Biochemist: Which surface of the target, a polyketide cyclase/dehydrase from Cyanophyceae, does this minibinder cover?

Target: MNAAEQVTDFQLASKIAAVVNLFRSKFPDAKADMKPWANDPDTREWMDPDSIDIGFHLPGWSPRFQSRSILVQIRFYRDPLEASHRAIGIDVAGFTHQGEQWRFSTVGNWEFEGRAQPKEAIADQLREFCRQSFDLFNAETPA

Starting binder: SNYNLIPETDDEEETKRFFAAALDAIADYDGSKPLTDKVVRQLFYETAKKFGLSVSKEYLDNQ

Co-folded model of the target and the binder:
Amino acid sequence: MNAAEQVTDFQLASKIAAVVNLFRSKFPDAKADMKPWANDPDTREWMDPDSIDIGFHLPGWSPRFQSRSILVQIRFYRDPLEASHRAIGIDVAGFTHQGEQWRFSTVGNWEFEGRAQPKEAIADQLREFCRQSFDLFNAETPA
Amino acid sequence: SNYNLIPETDDEEETKRFFAAALDAIADYDGSKPLTDKVVRQLFYETAKKFGLSVSKEYLDNQ
């Protein structure tokens, strides 16, 4: 679901802020969007309640990213004993006005799939972003 | 360690609206400093004031 619609406590908000800060440190021209999904019945049917979804919009279509917008989806489970969220998977997808161009998943083989792929330097940075985001999101102490 | 909610309310819909606005403030943050815990707390404090919620500035300074 959209991050803005799923967050109800400061600890989770702080984890999301750390992930946004990390993405922007690697890609300073990107603008974060806490509500990347449109608010309509068909779009709400596609949203996963066990995923925190954050958009990152580039200034325009990027040949390096092979996309205009990046969707980061952090799959989590709620730890009832800790009252906390733990990340178990991260998807990163590139979008244009024509839809999803490529997708990368940490629960797959850490490979990009789709009709396009980011340039290798960007792909490597996105892999590192996902690795570091696991550490930030699952840290015992907030970053 | 756990953070307390800056606004104190038991209205679930108001809580959702508050956190949505706080996350938008995070997304819109201009990046002059990193999004540290202190910066995030300040953004939450400012958001709570817009909602008319009682938030102590001393609470922000004592964390």

Structural biologist: It covers the target's N-terminal region, from Ala3 through a loop bearing Val7 and along the helix from Phe10 to Arg24, plus nearby Ala32 and Met34. Much of this surface is nonpolar. All structures and binding effects here are computed predictions, not experimental findings.

Biochemist: We edit only the binder and compare each trial with the parent, the best design so far. What does p.Gly31Asn + p.Leu35Phe do?

Structural biologist: Loop residue Gly31 grazes target Arg24, while Leu35 packs against target Asn21 and hydrogen-bonds to it through the backbone. The variant scores below the parent. Asn31 bonds to target Arg24 and the backbone of Pro28 and Ala30, but Phe35 loses the Asn21 bond, which may outweigh those gains.

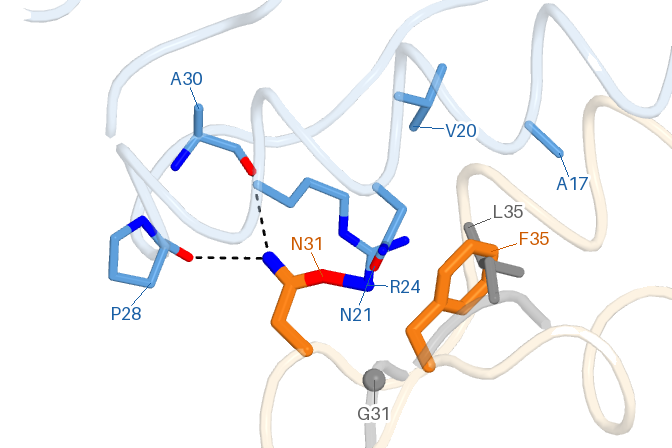
Edits p.Gly31Asn + p.Leu35Phe near target Asn21, Arg24, Pro28 and Ala30, with old side chains gray, new ones orange and target residues blue. Here and below, any dashes link polar atoms that lie close in one sampled model; the text counts only contacts that most of the models share.

Biochemist: And p.Phe19Met + p.Ala20Lys, in the first helix?

Structural biologist: Phe19 lies across target Val7, Thr8, Asp9 and Phe10, and Ala20 meets target Ala4. The pair is predicted to destabilize the complex. Met19 keeps only Val7 and Asp9, and Lys20 hardly reaches Ala4, so thinner packing is a plausible cause.

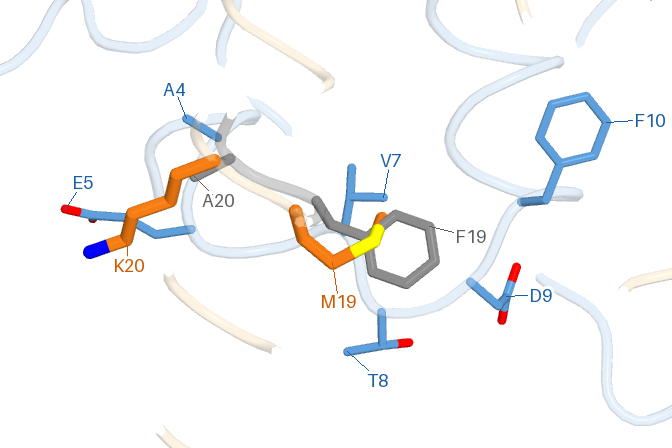
Edits p.Phe19Met + p.Ala20Lys beside target Ala4 and Val7 through Phe10.

Biochemist: What about p.Tyr3Phe + p.Ala27Asn?

Structural biologist: Tyr3, on the binder's strand, touches target Phe10; Ala27, in the first helix, sits against target Ala32 and Met34. This scores far below the parent, with no reliable placement on the target. Asparagine may be too large or polar there, though the lost tyrosine hydroxyl could also matter.

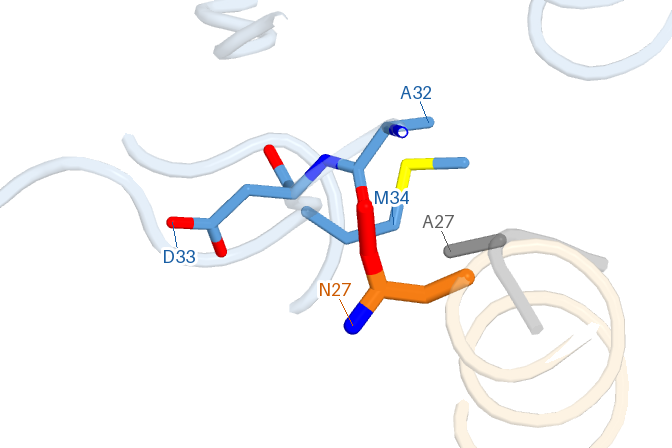
Edit p.Ala27Asn with target Ala32, Asp33 and Met34.

Biochemist: How does p.Tyr29Ala + p.Gly31Tyr fare?

Structural biologist: Tyr29's backbone hydrogen-bonds to target Arg24, which Gly31 only brushes. The result falls below the parent. Tyr31 packs against Arg24, but Ala29 loses the bond and binder Tyr3 leaves target Phe10. The original loop probably presents its backbone better.

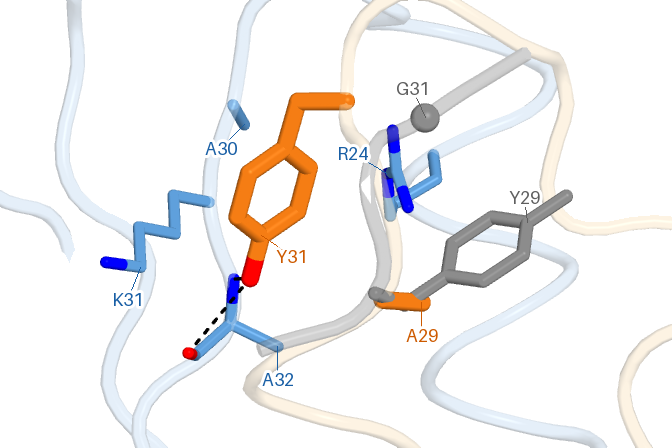
Edits p.Tyr29Ala + p.Gly31Tyr near target Arg24, with the old binder overlaid on the new pose.

Biochemist: Suppose we make p.Phe19Leu + p.Val40Leu?

Structural biologist: Phe19 covers target Val7 through Phe10, and Val40, in the second helix, contacts target Ala17. The leucines are predicted to destabilize the complex. Leu40 adds target Phe10 and Ser14, but Leu19 retains just Val7 and Thr8, and binder Ala20 loses target Ala4. Leucine seems to cover less than a flat ring.

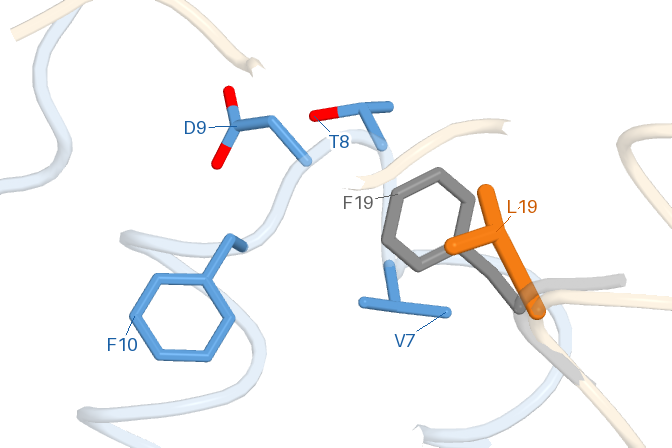
Edit p.Phe19Leu against target Val7 through Phe10.

Biochemist: And p.Phe19Ile + p.Asp30Tyr?

Structural biologist: Phe19 spans that same stretch, while loop residue Asp30 skims target Arg24. This variant scores below the parent and has no dependable pose. Losing the ring could be responsible, as could losing a negative charge near arginine.

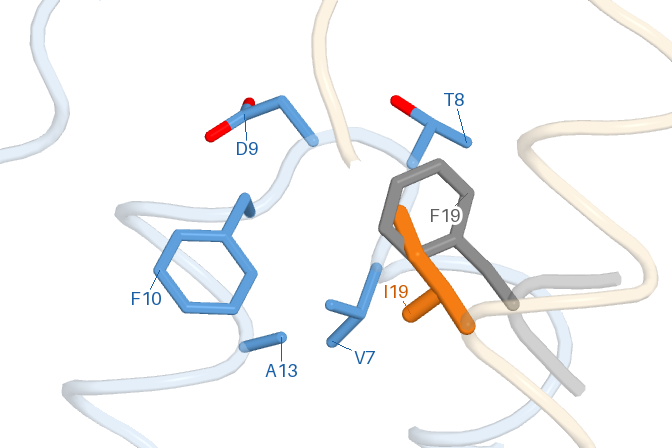
Edit p.Phe19Ile with target Val7 through Phe10 and Ala13.

Biochemist: What happens with p.Lys16Arg + p.Leu35Thr?

Structural biologist: Lys16, in the first helix, lightly touches target Thr8; Leu35 packs and bonds at target Asn21. Together the edits are predicted to destabilize the complex, and the binder's position is uncertain. Arginine preserves the charge, so I suspect the shorter, polar threonine, without being able to separate them.

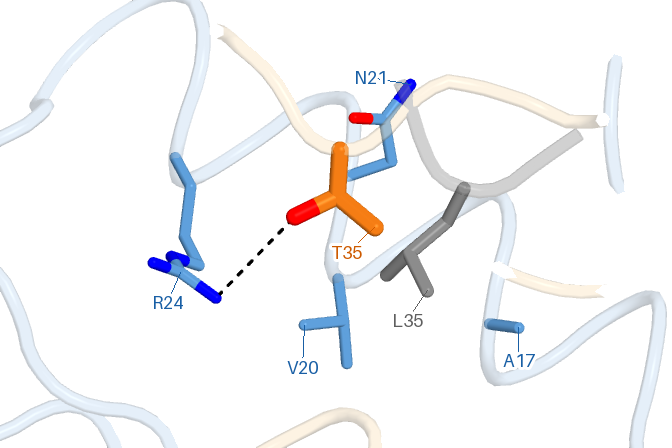
Edit p.Leu35Thr near target Ala17, Val20, Asn21 and Arg24.

Biochemist: What of p.Leu23Lys + p.Ala27Glu?

Structural biologist: Leu23, in the first helix, nestles among target Ala3, Val7, Ala13 and Met34, with Ala27 against target Ala32 and Met34. The score drops far below the parent's, and no trustworthy pose emerges. Burying charges against this nonpolar patch would probably be costly.

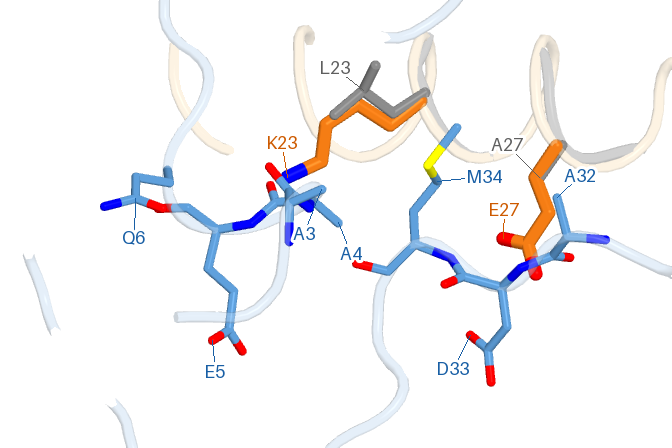
Edits p.Leu23Lys + p.Ala27Glu near target Ala3, Ala4, Ala32 and Met34, with the variant overlaid on the earlier design's pose.

Biochemist: How about p.Phe19Asn + p.Leu35Lys?

Structural biologist: Phe19 rests on target Val7 through Phe10, and Leu35 on target Asn21. The prediction is a strongly destabilized complex, without a credible arrangement. Polar replacements presumably give up hydrophobic packing at both sites.

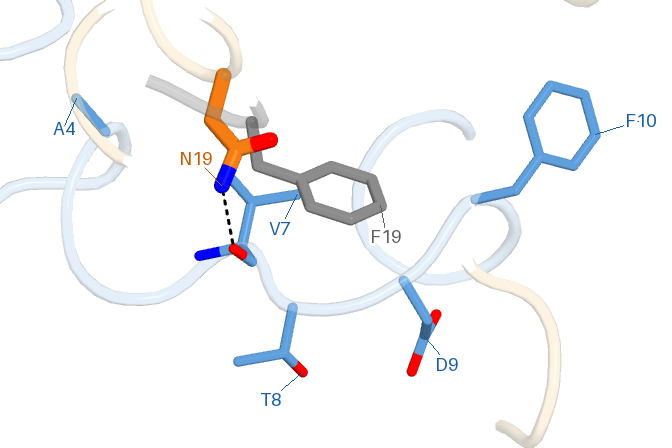
Edit p.Phe19Asn beside target Ala4 and Val7 through Phe10.

Biochemist: And p.Ala27Ile + p.Tyr29His?

Structural biologist: Ala27 faces target Ala32 and Met34, and Tyr29 offers its backbone to target Arg24. This scores far below the parent and cannot be placed confidently. Nonpolar isoleucine now joins asparagine and glutamate, suggesting that position 27 lacks room, although each came with another edit.

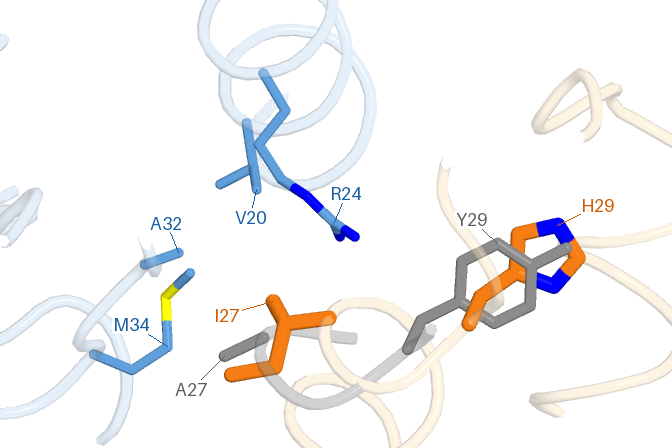
Edits p.Ala27Ile + p.Tyr29His near target Val20, Arg24, Ala32 and Met34.

Biochemist: What does p.Leu23Trp + p.Phe44Val do?

Structural biologist: Leu23 fills the patch around target Val7 and Met34; Phe44, in the second helix, contacts target Phe10 and Ala13. The pair is predicted to destabilize the complex greatly, leaving the pose unresolved. Tryptophan may overcrowd one site while valine underfills the other.

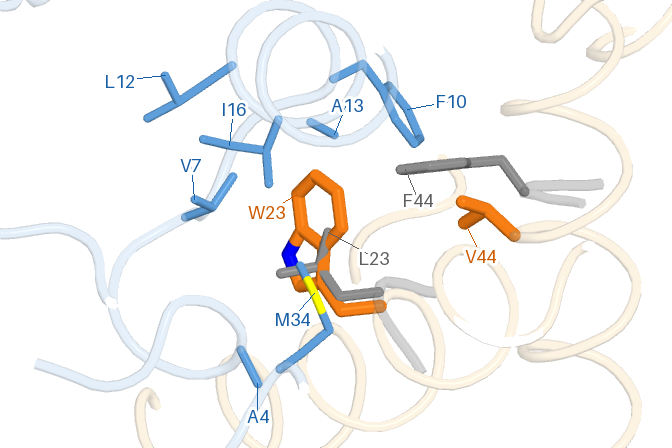
Edits p.Leu23Trp + p.Phe44Val with target Val7, Phe10, Ala13 and Met34.

Biochemist: What about p.Ala20Tyr + p.Asp37Ala?

Structural biologist: Ala20 touches target Ala4, while Asp37, in the second helix, grazes target Ser14 and Ala143. This scores far above the parent and takes its place. Tyr20 packs against target Ala4, Glu5 and Lys35, hydrogen-bonding to the lysine; Ala37 has no consistent contact. Binder Asp28 gains a salt bridge to target Lys31, and binder Leu5 replaces Tyr3 on target Phe10. Broader coverage may help, but neither edit is isolated.

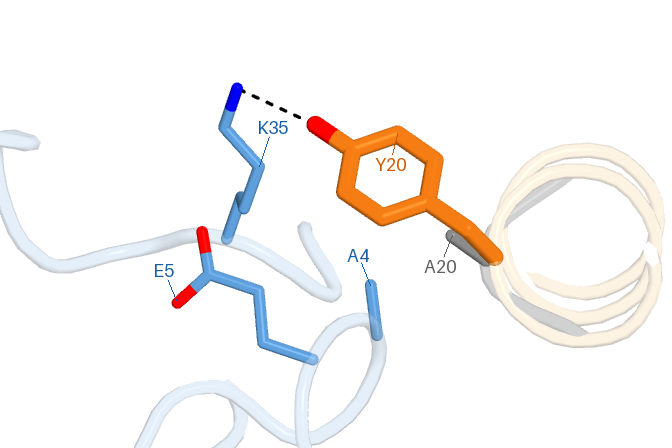
Edit p.Ala20Tyr with target Ala4, Glu5 and Lys35.

Biochemist: On that parent, what does p.Leu23Ser + p.Leu60Pro do?

Structural biologist: Leu23 contacts target Ala3, Ala4, Val7, Ala13 and Met34; Leu60, near the binder's C-terminus, brushes target Gln11. A large destabilization is predicted. Ser23 loses Ala3 and Ala13, Pro60 has no lasting contact, and binder Phe19 loses target Phe10. Serine probably leaves the nonpolar patch underfilled.

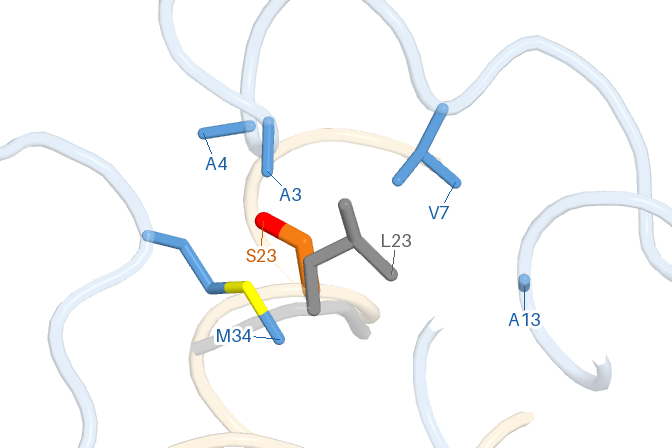
Edit p.Leu23Ser among target Ala3, Ala4, Val7, Ala13 and Met34.

Biochemist: And p.Tyr20Ala + p.Ala22Leu?

Structural biologist: Tyr20 reaches target Ala4, Glu5 and Lys35, whereas Ala22, in the same helix, has no stable contact. The pair is predicted to stabilize the complex and becomes the parent, keeping Ala37. Ala20 retains only Ala4, and Leu22 just grazes target Ala13. Binder Asp30 gains a backbone bond to target Arg24, while the Asp28 salt bridge disappears. These contacts don't readily explain the gain, but the tyrosine appears dispensable here.

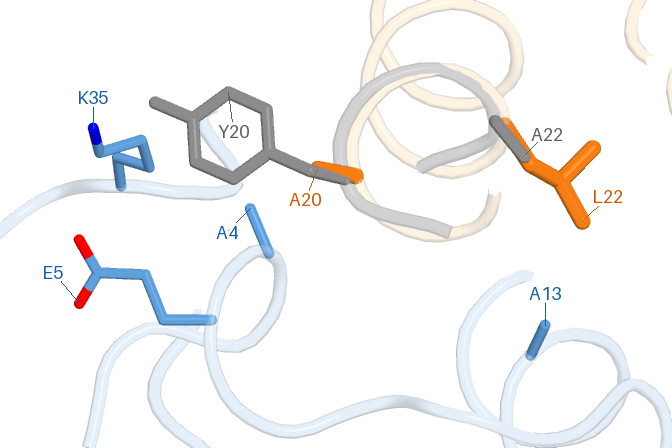
Edits p.Tyr20Ala + p.Ala22Leu near target Ala4, Glu5, Ala13 and Lys35.

Biochemist: How does p.Phe19Tyr + p.Tyr45Arg compare?

Structural biologist: Phe19 still covers target Val7 through Phe10; Tyr45, in the second helix, makes no steady contact. The variant scores level with the parent, which stays. Tyr19 keeps those partners, adds target Ala13 and hydrogen-bonds to Phe10's backbone, while Arg45 remains unengaged. Given the earlier replacements, the ring seems more important than the added bond.

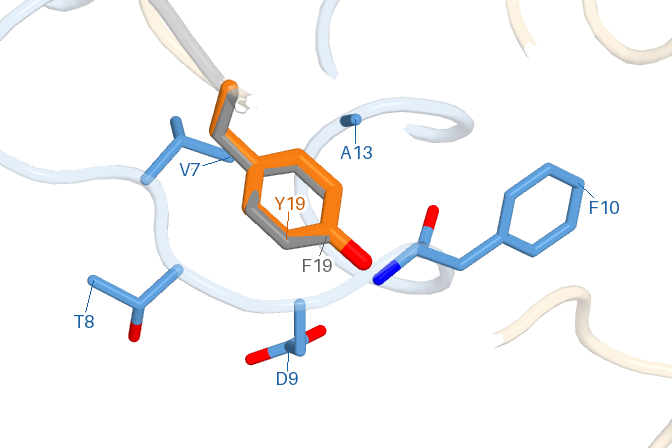
Edit p.Phe19Tyr against target Val7 through Phe10 and Ala13.

Biochemist: What happens with p.Asn2Gln + p.Leu22Gln?

Structural biologist: Asn2, near the binder's N-terminus, hydrogen-bonds to target Gln11, and Leu22 skims target Ala13. This lands far below the parent. The binder shifts, Gln2 loses the bond, and Gln22 meets target Phe10. Binder Asp30 loses its bond to target Arg24, and Leu35 leaves target Ala17 and Val20. Either the longer amide at 2 or polarity at 22 could unsettle the fit.

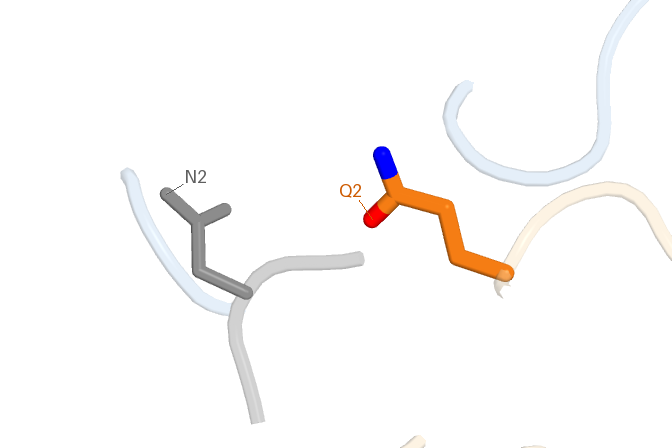
Edit p.Asn2Gln, with the old binder overlaid on the new pose and no target residue close enough to draw.

Biochemist: And p.Leu22Phe + p.Ala37Asp?

Structural biologist: Leu22 lightly touches target Ala13, and Ala37 has no regular partner. The score is essentially unchanged, so the parent stays. Phe22 packs against target Phe10 and Ala13, Asp37 grazes target Pro142 and Ala143, and binder Asn4 gains a hydrogen bond to target Asp9. Both edits may be neutral, or they may offset each other.

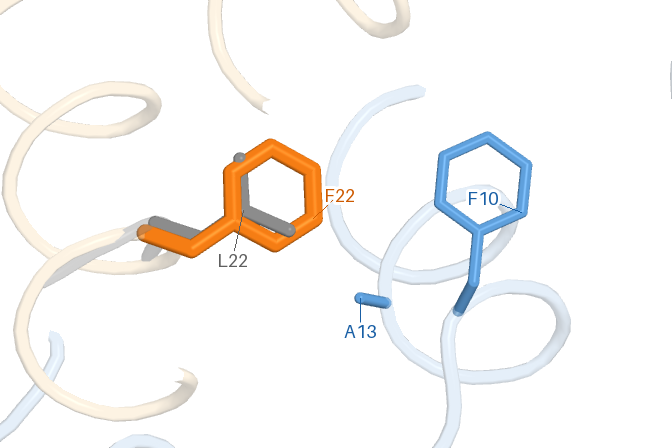
Edit p.Leu22Phe beside target Phe10 and Ala13.

Biochemist: Which design is best overall?

Structural biologist: The one carrying p.Ala22Leu + p.Asp37Ala, which scores far above the start and has a confidently predicted interface: SNYNLIPETDDEEETKRFFAALLDAIADYDGSKPLTAKVVRQLFYETAKKFGLSVSKEYLDNQ

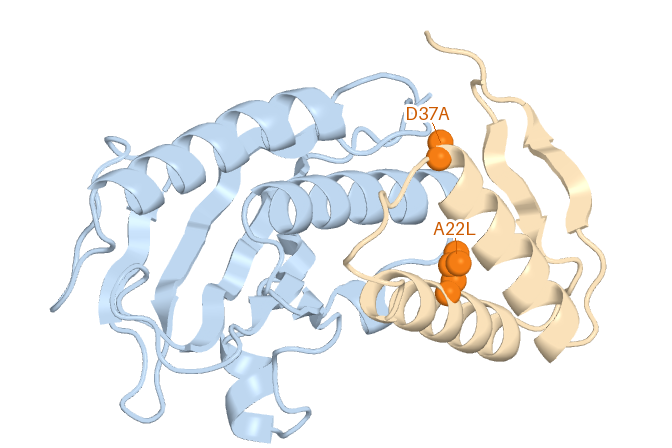
The whole final complex, with the target pale blue, the binder pale orange and side chains that differ from the start as orange spheres.

Biochemist: So what does this target want?

Structural biologist: The predictions favor a closely fitted nonpolar face, though paired edits make each preference an inference. That means an aromatic ring at binder position 19 over target Val7 through Phe10, leucine at 23 between target Val7, Ala13 and Met34, and a small alanine at 27 against target Ala32 and Met34. Binder Ile26 covers target Ala17 and Met34, while Leu5, Val40 and Phe44 gather around target Phe10. Position 22 accommodates leucine or phenylalanine.

Around that core, they favor keeping binder Asn2 and Asn4 bonded to target Gln11, the backbone of Tyr29 and Asp30 bonded to target Arg24, and Leu35 packed and bonded at target Asn21. They argue against nonaromatic residues at 19, charged, small polar or oversized ones at 23, anything bulkier at 27, and gaining peripheral contacts at the expense of the loop's backbone bonds.